Side-chain replacements in a minibinder against a DUF835 domain protein

The target is a DUF835 domain-containing protein from Halobacteriales.

Target sequence: MVAIDPGTNVLLQAPSLSAARHDRCQELLAPGDPAGLDVLRITYSDDPQSLLDDWRETVGEMPARTGIVVVGGAADFEGVTDPTDGDTVAVTTANPNDLTGLGMRLNNYLNDVDPENQLVVCLDSLTELLQFVDVQSAFKFLHMFTGQLREANGIGHFHIDPDAHDPKVISQLKPAFDRQITVE

Starting binder sequence: MDYFELAGLLYNDLPGLKEYIEEHGTKEQKEATKKAMEIMEKKGKYHTEAIIILYDVIEELAAQ

All structures and outcomes here are computed predictions, and none has been checked by experiment.

1. Y3Q and Y46A together are expected to hurt, relative to the starting design, which is our baseline. Binder Tyr3, in helix 1, lies against target Gln136 and hydrogen-bonds to its backbone. Binder Tyr46, in a loop, covers target Gly147, Arg150 and Glu151 and hydrogen-bonds to Arg150. The model cannot place the variant reliably. Removing two rings probably costs buried surface, but their shares cannot be separated.

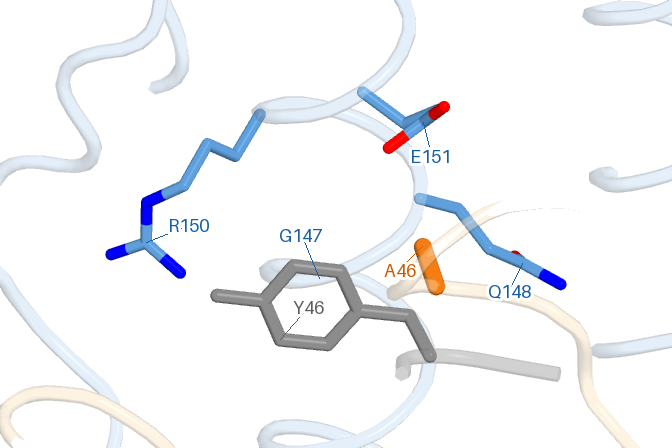
Y46A beside target Gly147, Arg150 and Glu151, with the old side chain gray, the new one orange and target residues blue. Dashes in these pictures mark polar contacts in a single prediction; some don't hold up in repeat predictions, and the text doesn't count them.

2. With Y55W, the design is predicted to bind more weakly. In the baseline, Tyr55 of binder helix 4 rests on target Phe139, Lys140 and His143 and forms a hydrogen bond with His143. Tryptophan is still aromatic, but it is larger and has no hydroxyl, so it may not reproduce that bond. The variant's position on the target is too uncertain to confirm this.

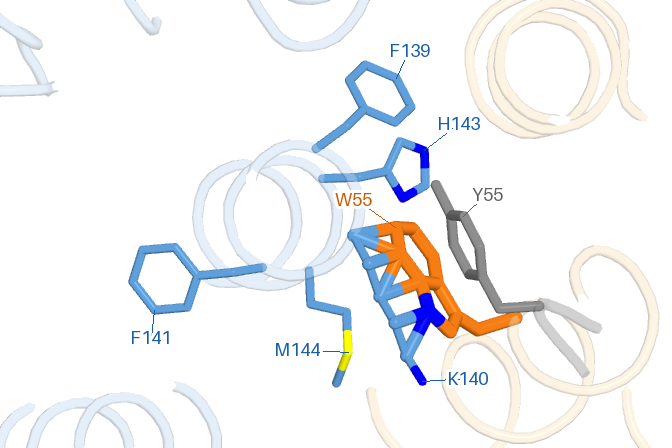
Y55W with target Phe139, Lys140 and His143.

3. The variant carrying Y11R and H47N is more likely to bind, by the model. In binder helix 1, Tyr11 contacts target His143, Pro175 and Ala176, with hydrogen bonds to Thr146 and the Ala176 backbone. Arg11, long and rich in donors, preserves both bonds and trades Pro175 for Phe139, though it comes close to the like charge of target Arg150. Binder loop position 47 has no consistent target contact before or after. Arg11 is thus the likelier cause, without being isolated. Both replacements enter the baseline.

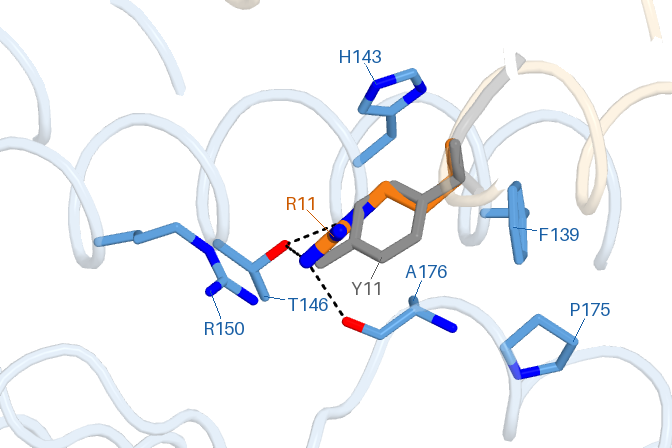
Y11R among target Phe139, His143, Thr146, Arg150, Pro175 and Ala176.

4. Combining R11H with Y55R is expected to hurt badly. No dependable arrangement of the complex emerges. Histidine may be too short to reach target Thr146 and Ala176 as binder Arg11 does, while arginine at 55 replaces a ring with a positive charge where the baseline meets target Lys140. Either could be responsible.

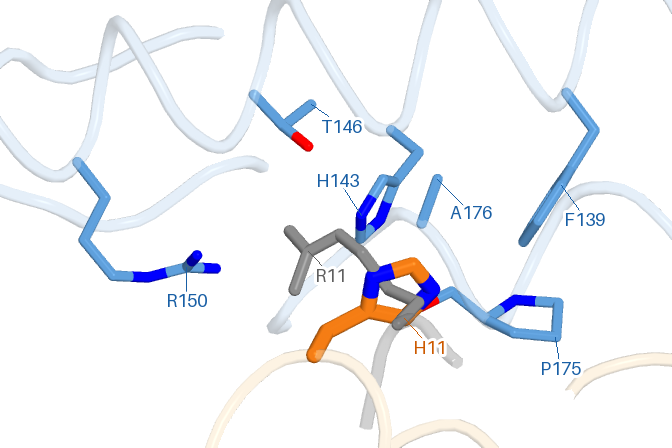
R11H near target His143, Thr146 and Ala176.

5. Y3N plus Y46E gives a variant predicted to bind much more weakly. The baseline's Tyr3 leans on target Gln136, and its Tyr46 spans Gly147, Arg150 and Glu151. A glutamate might pair with Arg150, but it might also be repelled by Glu151, and asparagine offers Gln136 less surface than a ring. These remain guesses, since the model settles on no clear binding mode.

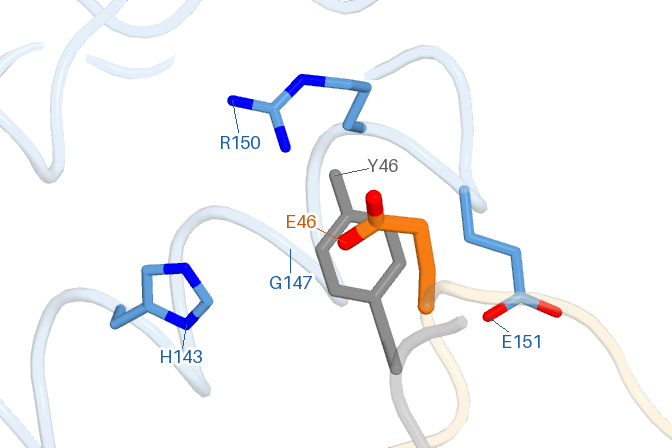
Y46E alongside target Gly147, Arg150 and Glu151.

6. F4Y makes the design less likely to bind, by the model. Phe4, in binder helix 1, nestles against target Val135, Gln136 and Gln172. Tyr4 retains all three neighbors and adds a hydrogen bond to the Gln136 backbone, so the contacts do not explain the loss. Perhaps shedding water from the hydroxyl costs more than the bond repays. An extra hydrogen bond need not be an improvement.

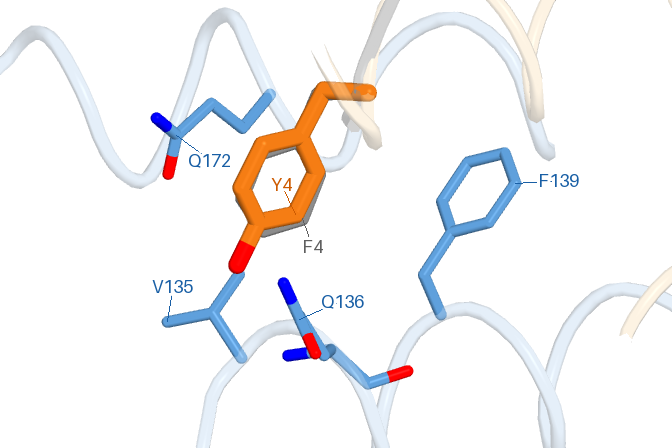
F4Y against target Val135, Gln136 and Gln172.

7. The pair Y3F and Y55R is predicted to weaken binding greatly. Phenylalanine keeps the ring that binder position 3 presents to target Gln136. Arginine is the more drastic replacement, removing the ring that lies on target Lys140 and His143 and inviting repulsion from the lysine. The variant has no trustworthy placement. Y55R also appears in variant 4, which raises suspicion of it without isolating its effect.

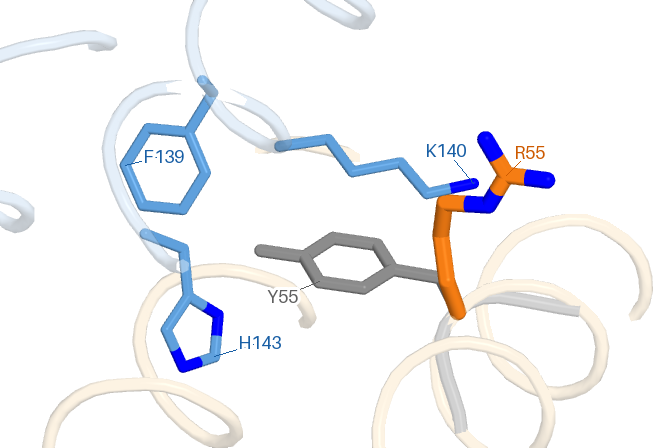
Y55R near target Phe139, Lys140 and His143, with the variant superimposed on the earlier design's pose.

8. Y46M on its own is expected to help. Binder Met46 gives up the tyrosine's contact and hydrogen bond with target Arg150, stays on Gly147 and Glu151, and reaches Met144. A flexible, nonpolar chain plausibly fits well over the exposed backbone at the glycine and against the target's methionine. The bond to Arg150 is evidently dispensable in the model. Met46 joins the baseline.

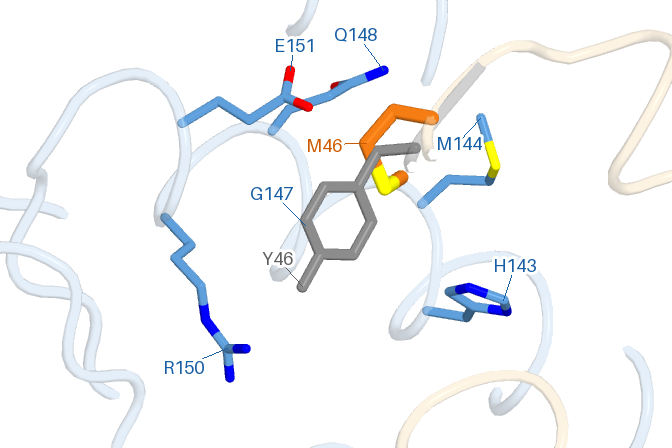
Y46M with target Met144, Gly147, Arg150 and Glu151.

9. With Y3W, the binder is predicted to bind much more tightly. Where binder Tyr3 touches only target Gln136, Trp3 extends across Gln136, Phe139 and Lys140. Its broad indole ring can meet both the phenylalanine ring and the lysine's hydrocarbon stem, and this added nonpolar contact probably explains the gain. Because the replacement comes alone, it earns the credit, and it is carried forward.

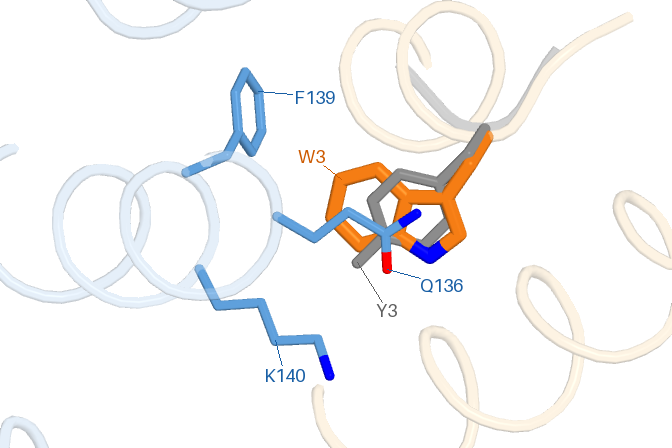
Y3W across target Gln136, Phe139 and Lys140.

10. F4M leaves the design far less likely to bind, by the model. Binder Met4 keeps the phenylalanine's partners, target Val135, Gln136 and Gln172, and adds Phe139. Elsewhere, binder Arg11 gains Phe139 but stops packing against Ala176, and binder Met46 loses target His143 and Met144. These distant changes suggest that the rigid Phe4 ring helps seat the whole binder in a way that a flexible chain does not.

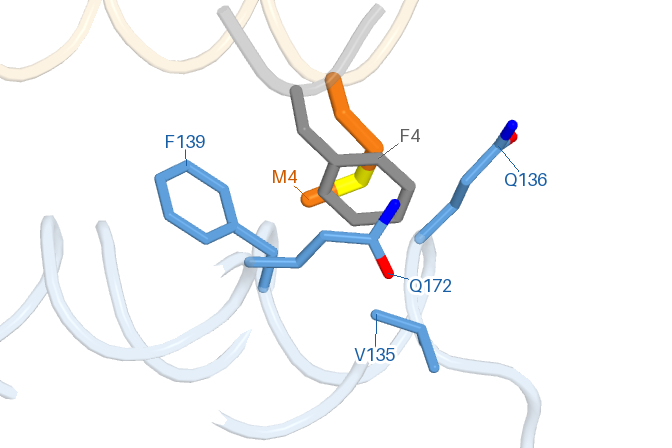
F4M among target Val135, Gln136, Phe139 and Gln172.

11. Together, W3S and Y55L are expected to hurt severely. In the baseline, binder Trp3 and Tyr55 both contact target Lys140, with Trp3 also covering Gln136 and Phe139, and Tyr55 bonding to His143. Serine is too small to cover the same area, and leucine's side chain cannot hydrogen-bond. The model finds no convincing complex, possibly because both supports go at once.

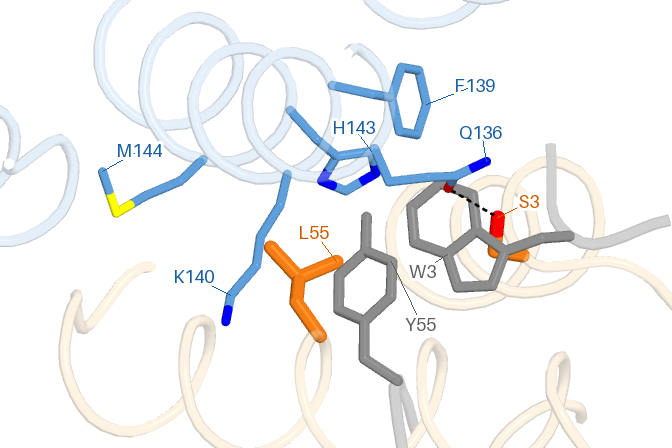
W3S and Y55L with target Gln136, Phe139, Lys140 and His143.

12. For W3Y with L10P, the prediction is much weaker binding. The first replacement undoes the gain of variant 9. The second removes binder Leu10 from target His143 and puts proline, which lacks a backbone NH and tends to kink helices, into helix 1. The variant cannot be positioned with confidence. Since earlier designs with Tyr3 can be, the proline probably adds damage of its own.

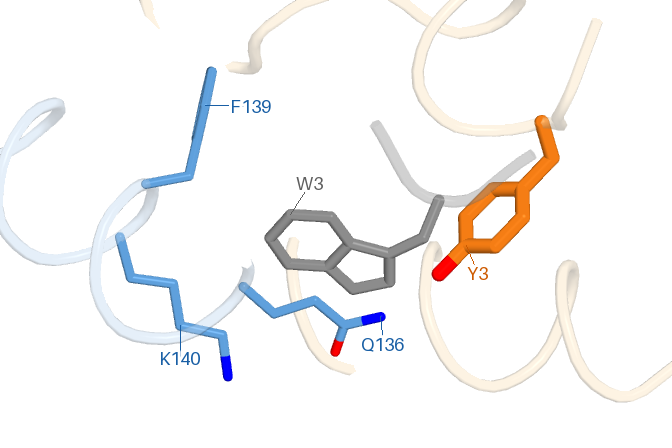
W3Y beside target Gln136, Phe139 and Lys140, with the variant overlaid on the earlier design's pose.

13. The model rates N12Y far less likely to bind. Asn12, in binder helix 1, hydrogen-bonds to the backbone of target Pro175. Tyr12 also makes such a bond and adds packing against the proline, yet binder Met46 and Ile51 both lose touch with target His143. The bulkier side chain may shift the binder, gaining contact at the edge at the expense of the center.

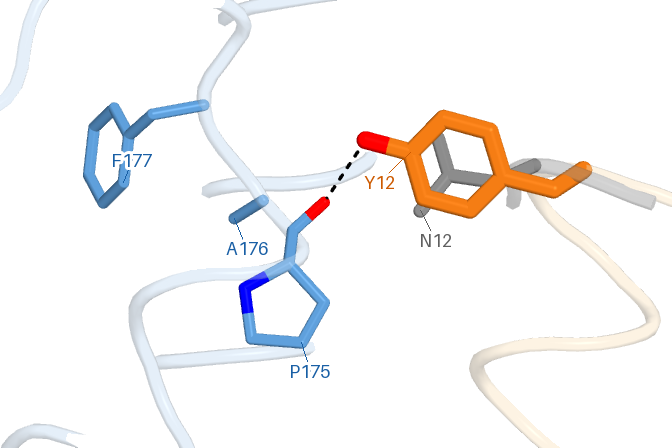
N12Y next to target Pro175, Ala176 and Phe177.

14. A7W and I51Q in combination are expected to hurt a great deal. Ala7, in binder helix 1, sits directly against target Phe139, where tryptophan may have no room. Ile51, in binder helix 4, gives target His143 and Met144 a nonpolar surface that glutamine would make polar. With no reliable structure for the variant, crowding and lost hydrophobic contact are both plausible.

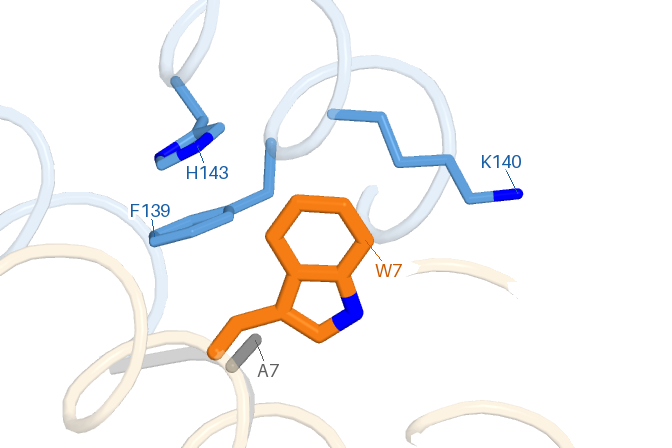
A7W near target Phe139, Lys140 and His143.

15. The variant with L10V and R11S is predicted to bind more weakly. Binder Val10 only grazes target His143, on which the longer leucine rests. Binder Ser11 touches Phe139 and His143 but lacks the arginine's hydrogen bonds to Thr146 and the Ala176 backbone. Relief from the nearby charge of target Arg150 apparently does not compensate. Both positions seem to need reach, although neither is tested alone.

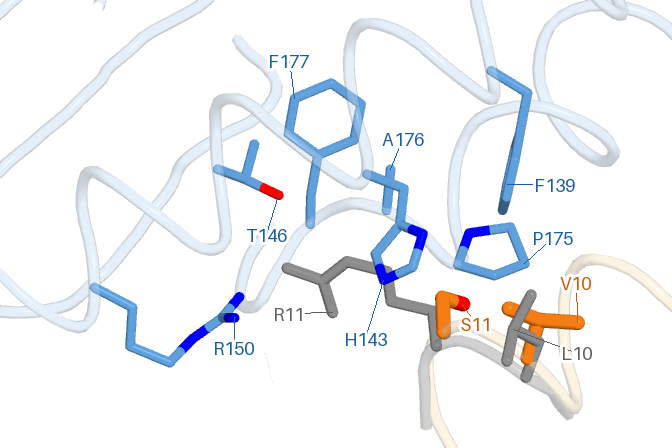
L10V and R11S with target Phe139, His143, Thr146, Arg150 and Ala176.

16. L10R paired with Y55W is far less likely to bind, by the model. Binder Arg10 stays against target His143 and adds a hydrogen bond to it. Binder Trp55 contacts Phe139, Lys140 and His143 but loses the tyrosine's bond to His143. Salt bridges also appear, from binder Arg11 to target Asp178 and from binder Glu59 to target Lys140. These gains leave the outcome largely unexplained. Y55W is unfavorable alone in variant 2, so it may contribute here, as may a charge replacing the nonpolar Leu10.

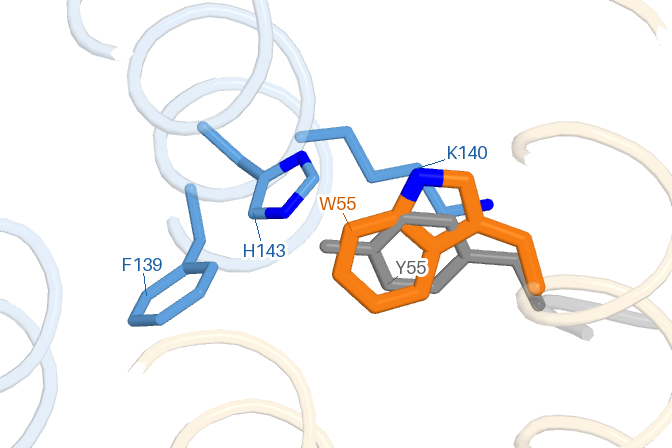
Y55W against target Phe139, Lys140 and His143.

The best design overall is variant 9, which carries Y3W, Y11R, Y46M and H47N. It is predicted to bind much more tightly than the starting design, and its interface is modelled with confidence.

Final binder sequence: MDWFELAGLLRNDLPGLKEYIEEHGTKEQKEATKKAMEIMEKKGKMNTEAIIILYDVIEELAAQ

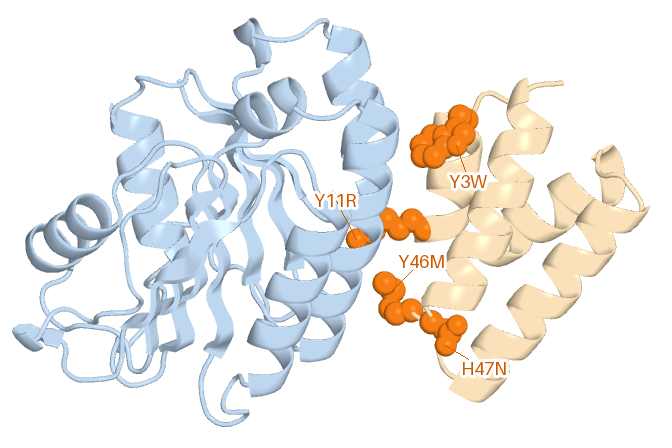
The whole final complex, with the target pale blue, the binder pale orange and side chains that differ from the start as orange spheres.

The predictions favor a binder that covers the target helix from Val135 to Glu151 with well-fitted, mostly nonpolar side chains. The firmest evidence, from single replacements, supports a broad tryptophan at binder position 3 over target Gln136, Phe139 and Lys140; phenylalanine at 4 against Val135, Gln136 and Gln172; and flexible methionine at 46 over Met144 and Gly147. It also supports tyrosine over tryptophan at 55, bonding to His143, and compact asparagine over tyrosine at 12, by Pro175.

Paired replacements suggest, less firmly, a small residue at binder position 7 facing target Phe139, and leucine at 10 and isoleucine at 51 against His143. Position 11 appears to need a long hydrogen-bond donor, such as arginine, that reaches target Thr146 and the Ala176 backbone.

The predictions argue for avoiding small polar residues at binder position 3, bulk at 7 and 12, proline within helix 1, and positive charge at 55 beside target Lys140. They also caution against judging a replacement by the contacts it adds, since several variants gain hydrogen bonds, salt bridges or packing and are still predicted to bind more weakly.